Researcher: The target is an NAD(P)-binding domain-containing protein from Gracilariopsis chorda, possibly just one domain of it: MTTSILVLGASGRTGQQFINAAYDHPDHPQVHAFARNPQSLPSDIAEKCTSVQKGDALLTDQVYDALVATEATHIVVSIGVPNSAAQSTLRYDSAVAIIEAMRRYKHTVKTIIVSALGAGGSKIQFGFGIGMFYYFILRHVMRDHDRQEDTFDKYYQENKKGLLILRPTLLVDGQDGAKVLLFDGQGHTPSKTVDRYDMAVWVVNQICGDGDRFGEAVHITKAV

The starting design is a 64-residue minibinder: FFDSMSPAAQRRFLLRGLRRFLRFAFGRKPSRSNRRRRDAILREFRAAGTRAGLAAALSRHFLN

Backbone model:
Amino acid sequence: MTTSILVLGASGRTGQQFINAAYDHPDHPQVHAFARNPQSLPSDIAEKCTSVQKGDALLTDQVYDALVATEATHIVVSIGVPNSAAQSTLRYDSAVAIIEAMRRYKHTVKTIIVSALGAGGSKIQFGFGIGMFYYFILRHVMRDHDRQEDTFDKYYQENKKGLLILRPTLLVDGQDGAKVLLFDGQGHTPSKTVDRYDMAVWVVNQICGDGDRFGEAVHITKAV
Amino acid sequence: FFDSMSPAAQRRFLLRGLRRFLRFAFGRKPSRSNRRRRDAILREFRAAGTRAGLAAALSRHFLN
Repeated sequence: MTTSILVLGASGRTGQQFINAAYDHPDHPQVHAFARNPQSLPSDIAEKCTSVQKGDALLTDQVYDALVATEATHIVVSIGVPNSAAQSTLRYDSAVAIIEAMRRYKHTVKTIIVSALGAGGSKIQFGFGIGMFYYFILRHVMRDHDRQEDTFDKYYQENKKGLLILRPTLLVDGQDGAKVLLFDGQGHTPSKTVDRYDMAVWVVNQICGDGDRFGEAVHITKAV
Repeated sequence: FFDSMSPAAQRRFLLRGLRRFLRFAFGRKPSRSNRRRRDAILREFRAAGTRAGLAAALSRHFLN
């Protein structure tokens, strides 16, 4: 079966780096963008996609149509832009819609979700009160990540190897080429940031390789 | 303690915390790309000036 990666939230900064990482991968998996506004994709990102699917991740029928059109084997869920309507449940609401689409889809799909350090019981231990400020500001966003994780965990309860949860430190760009480090999310946080591209490369290697971290929630940061 | 502050004091507290956080996240001599992102985050906060608006900006830039 040909590896076909559907990137939900492709127009976001992280989604774009997943497209770059898939395109750059020596196995050349198919990579497909899913975006509400395909025109918001930079032209250099769009030309790297096997296809660009128009749709809204909140709309089950549109997610389903994209799964079918791309023959997706994997989805990357990189949905995290809060809407201006003050709904802090976008990650949860899209998880429900995506899962409903996957139930209708007749093929096995593996899911990678981009969560965050601080979700799923993991701890933000940067020191010097920075973690407290971070959580103070972002607590509702972390709750939305928690609900997203829980919703996918329940769907994959009888096939745990179908799900990979990423809990990165602060996502940044422009520091390419650093190795990534996996760490225990209950202790000291060994690095403050991780480059989106470096994380995406690590994930595409899991998808195209043996995928031995599928079934886990991994805490991922920049190697020191 | 935060909730007892005036709106202006709340905004100053949030800005001070945000500046400290951005120095932590990007370092003292950030790359050109990270300087642009820092400046965009500060601009977005100045426009909104609220805790909720700051949460949206940080989420957009660091969690997405």

Where does it sit?

Modeller: Its first and third helices cover a hydrophobic target helix bearing Ile130, Phe133, Tyr134, Phe136, Ile137 and Leu138. Binder Phe62 lies against the target strand from Leu170 to Val172, and the binder's tail reaches target Thr14 and Gly80. All structures and outcomes here are computed predictions, not measurements.

Researcher: With A25R and R37Y, does the binder become less sticky?

Modeller: Yes, it is predicted to be less sticky than the start, our reference until something improves on it. Binder Arg25 gains contact with target Thr193. Binder Tyr37 hydrogen-bonds to target Arg13 and removes a like-charge pairing, but gives up the salt bridge to target Asp173, which may outweigh those gains.

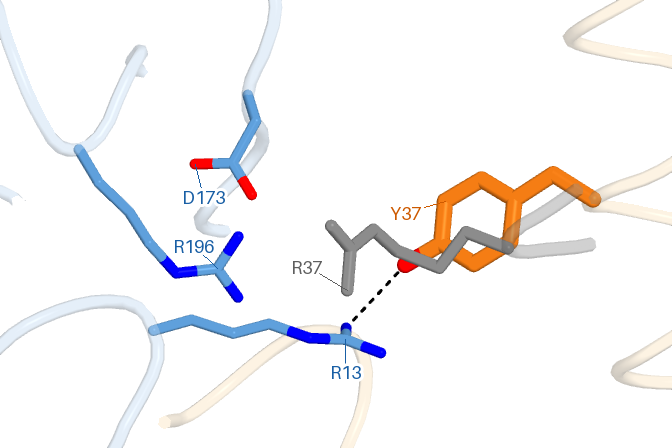
R37Y is shown with the old side chain gray, the new one orange, and target Arg13, Asp173 and Arg196 blue. Dashes in these pictures mark polar contacts in a single prediction; the text goes by what most predictions agree on, which may be fewer bonds.

Researcher: What happens to binding with H61W and F62I?

Modeller: Predicted binding decreases. Binder Trp61 adds packing against target Arg13. Binder Ile62 keeps the backbone hydrogen bond to target Leu171 and still touches Leu170, but misses Val172, perhaps being too short to cover that strand.

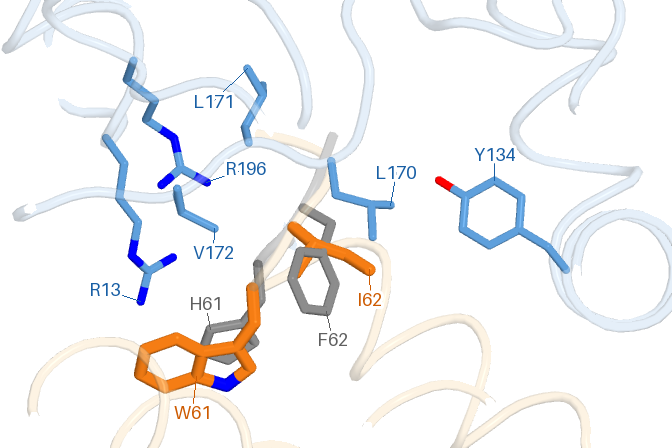
H61W and F62I appear with target Arg13, Leu170, Leu171 and Val172.

Researcher: Would F21V with L58F hurt the binder's grip?

Modeller: Yes, the modelled grip weakens. In the binder's first helix, Phe21 spans target Ile130, Phe133, Tyr134 and Leu170, whereas valine reaches only Phe133. Binder Phe58 picks up target Tyr134 and Leu170 but leaves Ile137, so relocating the ring apparently fails to compensate.

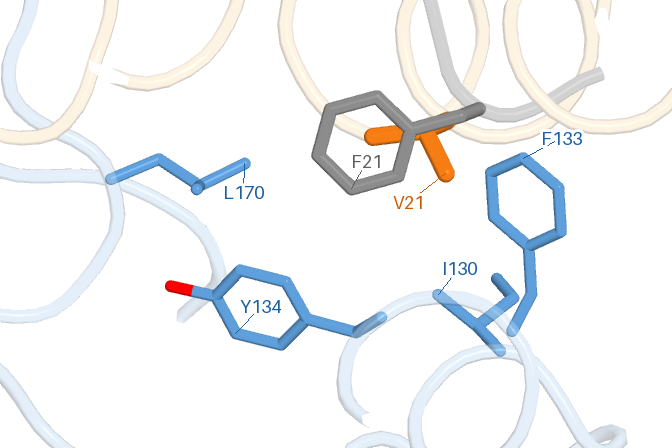
F21V appears with target Ile130, Phe133, Tyr134 and Leu170.

Researcher: Is R60Q with F62I neutral?

Modeller: No, it is predicted to be detrimental. Binder position 60 keeps its backbone hydrogen bond to target Arg13, but Ile62 again misses target Val172, and binder Ser59 loses target Arg91 and Val141. F62I is the shared suspect, though it is not isolated.

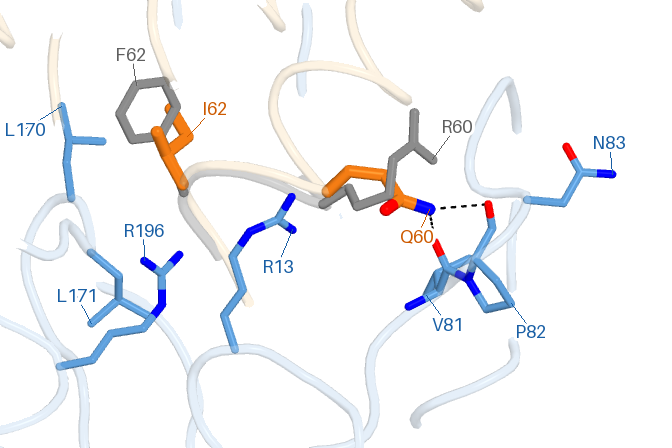
R60Q and F62I appear with target Arg13, Leu170 and Leu171.

Researcher: Do F2S and F62S make the binder less sticky?

Modeller: Yes, far less in the prediction, which cannot place the binder reliably. In the reference, binder Phe2 rests on target Phe136, and binder Phe62 on target Leu170 and Val172. Small, polar serines would presumably leave both patches uncovered.

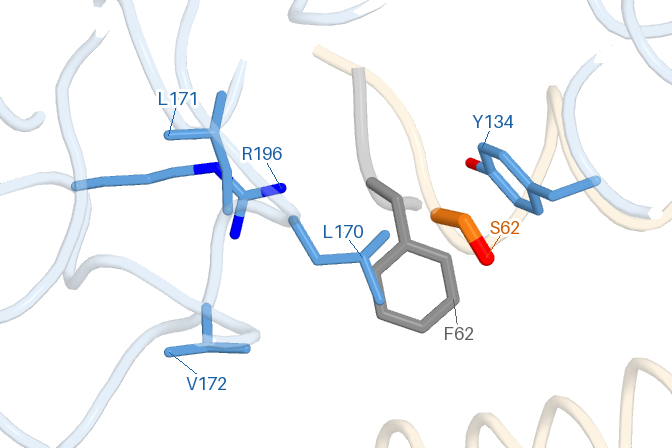
F62S appears with target Tyr134, Leu170, Leu171 and Val172.

Researcher: What do F24L, L54G and H61P do to binding?

Modeller: Predicted binding falls sharply, with no dependable pose. The mutations remove a ring from target Phe126, Ile130 and Lys192, and a leucine from target Ile137. Glycine and proline may also destabilize the binder's third helix, where His61 makes a backbone hydrogen bond to target Arg196.

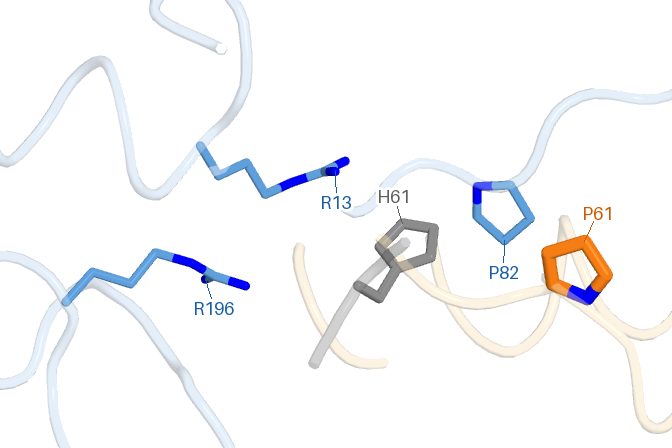
H61P is laid onto the reference pose beside target Arg13, Pro82 and Arg196.

Researcher: Would L18I with A25V loosen the grip?

Modeller: No, binding is expected to hold steady. Binder position 18 only grazes target Phe133 either way. Binder Val25 gains packing on target Leu170, while contacts with target Val141 and Met142 disappear elsewhere. Neither mutation is kept.

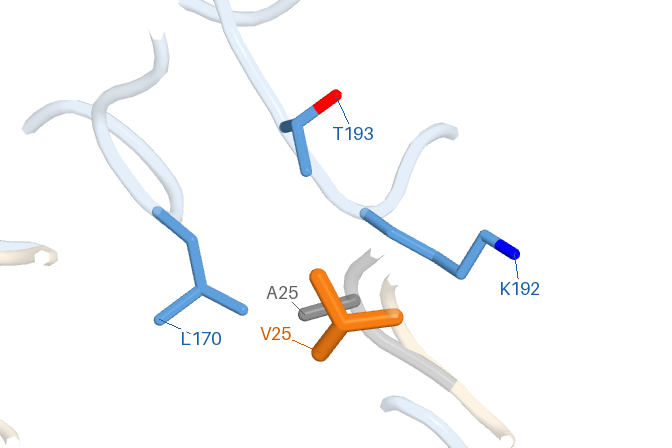
A25V appears with target Leu170, Lys192 and Thr193.

Researcher: Are L18I, F62D and N64D together neutral?

Modeller: No, the computed effect is detrimental. Binder Asp62 and Asp64 form salt bridges with target Arg196 and Arg91 respectively, and binder Ile18 meets target Phe133. However, binder position 62 loses its packing and backbone bond to the strand, and Arg37 loses target Asp173. The new charge pairs seem insufficient replacements.

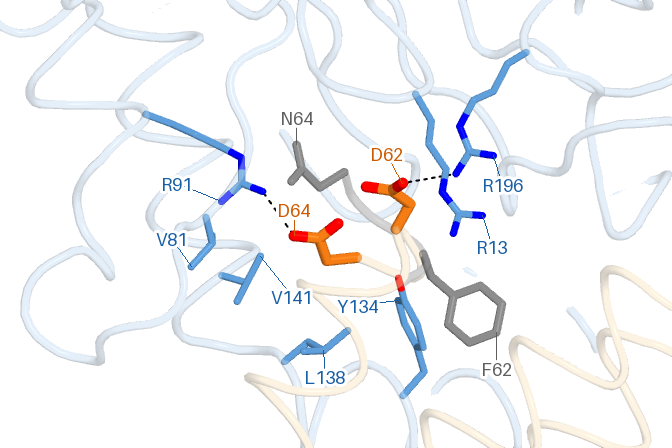
F62D and N64D appear near target Arg91 and Arg196, with the old binder laid onto the new pose.

Researcher: Is the binder less sticky with F2Y and F62G?

Modeller: Yes, it is predicted to be much less sticky, and its placement is uncertain. Tyrosine retains a ring that could cover target Phe136, while glycine offers no side chain to target Leu170 and Val172, making F62G the likelier cause.

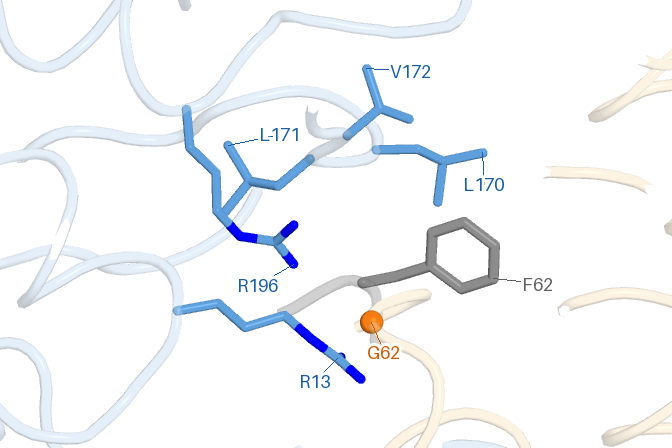
F62G appears with target Leu170, Leu171 and Val172.

Researcher: How does binding respond to R37W and N64W?

Modeller: Predicted binding stays put, and so does the reference. Binder Trp37 exchanges its predecessor's charge interactions for packing on target Val172. Binder Trp64 spreads over target Gly12 and the Ile79 to Pro82 loop, but loses the hydrogen bonds to Thr14. These trades may cancel.

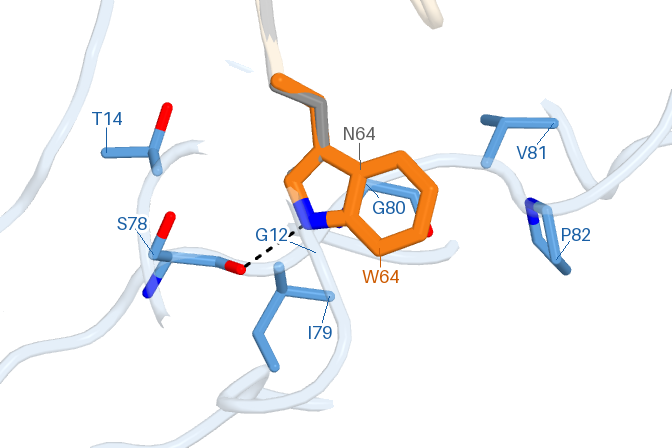
N64W appears with target Gly12, Thr14 and Ser78 through Pro82.

Researcher: Would F21D with S59M hurt the grip?

Modeller: Yes, modelled binding weakens, and the pose shifts. Binder Asp21 hydrogen-bonds to the target backbone from Phe128 to Ile130, while binder Phe24 loses target Phe126 and Ile130. Binder Met59 also lacks serine's bond to target Arg91. A carboxylate probably suits the phenylalanine's hydrophobic site poorly.

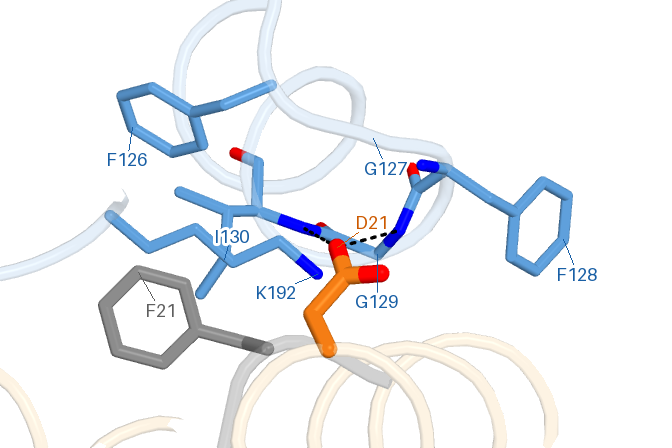
F21D appears near target Phe126 through Ile130, with the old binder laid onto the new pose.

Researcher: Is F2L with A55Q a neutral change?

Modeller: No, it is expected to be detrimental. Binder Gln55 keeps alanine's contact with target Ile137, adding Leu138, Val141 and bonds to the Ala85 and Ala86 backbone. Binder Leu2, however, loses target Phe136, which may matter more.

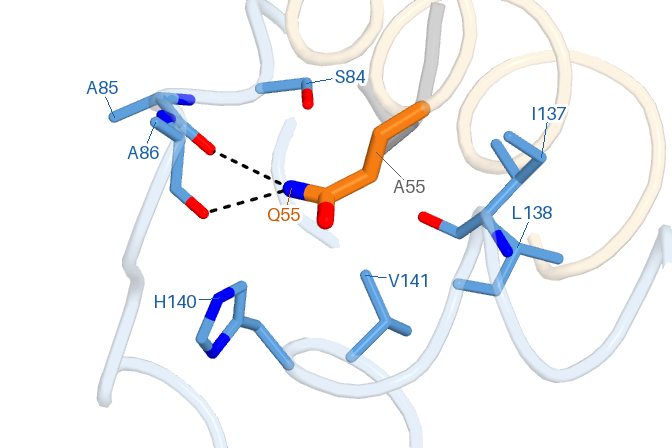
A55Q appears with target Ala85, Ala86, Ile137, Leu138 and Val141.

Researcher: Do F21L, R51K and N64D reduce stickiness?

Modeller: No, this variant is predicted to be stickier and becomes the reference. Binder Asp64 adds a salt bridge to target Arg91 while holding Thr14 and Gly80. Binder Lys51 loses a hydrogen bond to target Phe136 but gains packing on Ile137, and binder Leu21 retains only target Tyr134. The salt bridge plausibly helps now that binder Phe62 is intact, unlike in the earlier N64D variant, but no mutation is isolated.

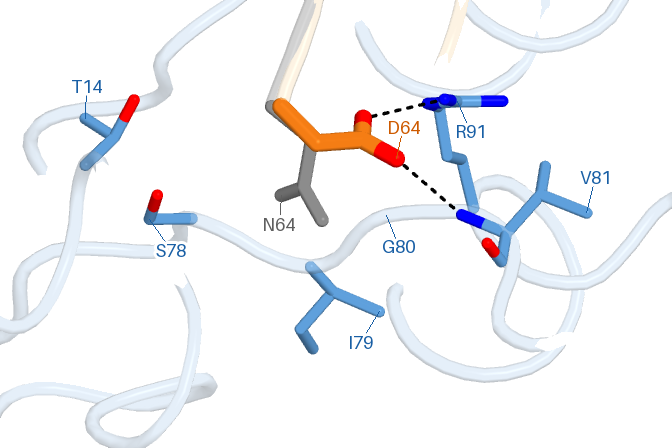
N64D appears with target Thr14, Gly80, Val81 and Arg91.

Researcher: What happens with L21V and S59W?

Modeller: Computed binding decreases. Binder position 21 switches from target Tyr134 to Phe133. Binder Trp59 replaces serine's bond to target Arg91 with packing on Arg91, Gly80 and Val81. It may crowd binder Asp64, which loses target Gly80, Val81 and a bond to Thr14.

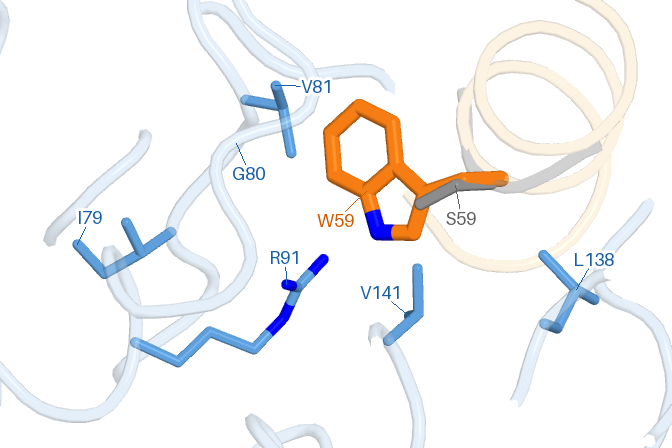
S59W appears with target Gly80, Val81 and Arg91.

Researcher: Would A25Q with L58N weaken the grip?

Modeller: Yes, greatly in the prediction, leaving no trustworthy pose. Binder Ala25 only brushes the target, but Leu58 sits against target Ile137 and Leu138, where polar asparagine is probably a poor match.

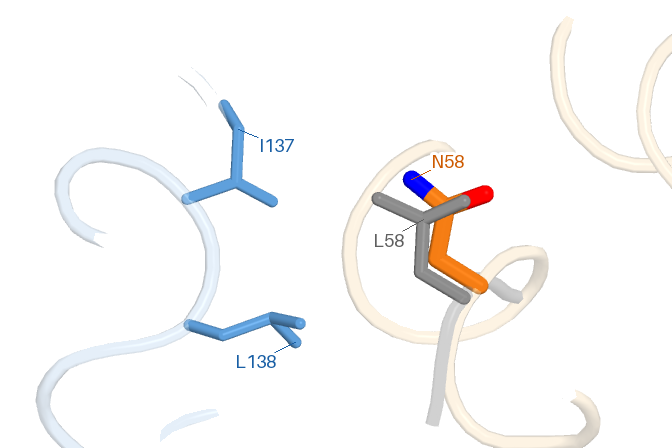
L58N is laid onto the reference pose beside target Ile137 and Leu138.

Researcher: Are L14W and F26E neutral for binding?

Modeller: No, they are predicted to be strongly detrimental. Binder Trp14 covers target Phe133, Phe136 and Ile137, a patch leucine hardly reaches. But binder Glu26 loses phenylalanine's contact with target Val172, and binder Arg37 loses its bridge to target Asp173. Replacing a ring with a negative charge may disturb that edge.

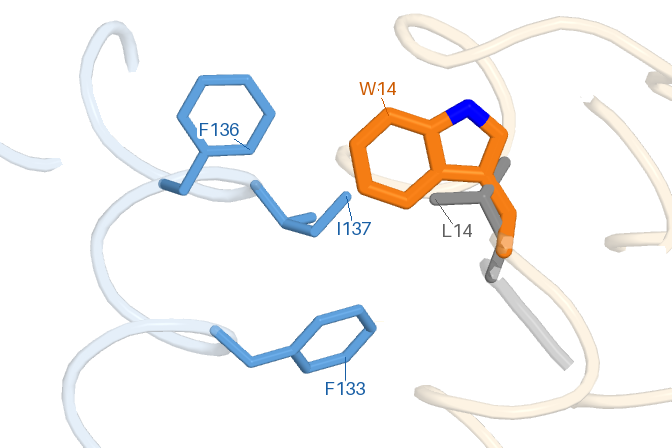
L14W appears with target Phe133, Phe136 and Ile137.

Researcher: With F24Y and S33R, is the binder less sticky?

Modeller: No, it is modelled as stickier, and both mutations join the reference. Binder Tyr24 preserves the ring's contacts with target Phe126, Ile130 and Lys192. Binder position 33, previously just grazing target Asp173, now rests on Gly174, and binder Phe13 gains target Phe136. The broader contact may explain the improvement.

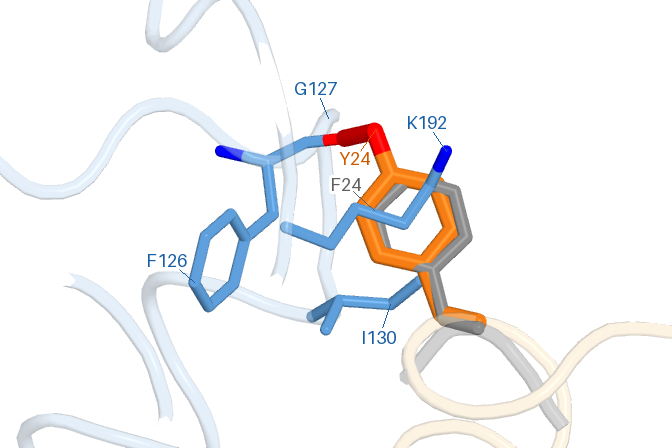
F24Y appears with target Phe126, Gly127, Ile130 and Lys192.

Researcher: What do L15E and A48T do to binding?

Modeller: Predicted binding increases, and both are kept. These positions, in the binder's first and second helices, make no consistent target contact before or after, so contacts do not explain the gain.

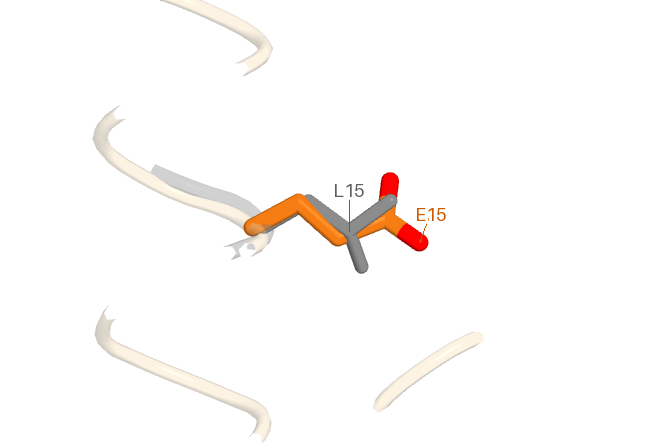
L15E appears with no target residue close enough to draw.

Researcher: Which design is best overall?

Modeller: The one carrying L15E, F21L, F24Y, S33R, A48T, R51K and N64D has a confidently modelled interface and is predicted to bind far better than the start: FFDSMSPAAQRRFLERGLRRLLRYAFGRKPSRRNRRRRDAILREFRATGTKAGLAAALSRHFLD

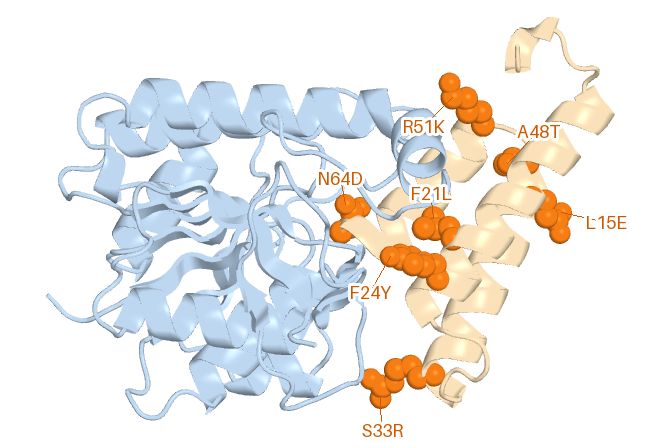
The final complex shows the target in pale blue, the binder in pale orange, and side chains that differ from the start as orange spheres.

Researcher: What does this target want from a binder?

Modeller: The predictions favor hydrophobic coverage with a polar tail, although every variant combines mutations, so individual preferences are inferences. Against the target's hydrophobic helix, they favor aromatic residues at binder positions 2, 13 and 24, and leucines at 21, 54 and 58. Along the target's Leu170 to Val172 strand, they favor binder Phe26 and especially Phe62, since every variant replacing it fares worse. They also favor binder Asp64 paired with target Arg91, and each improved design keeps binder Arg37, the partner of target Asp173.

They disfavor small or polar replacements for the binder's hydrophobic anchors, valine or aspartate at 21, glycine or proline in the third helix, and bulk at 59. Extra contacts tend not to improve predicted binding when an existing anchor is lost along the way.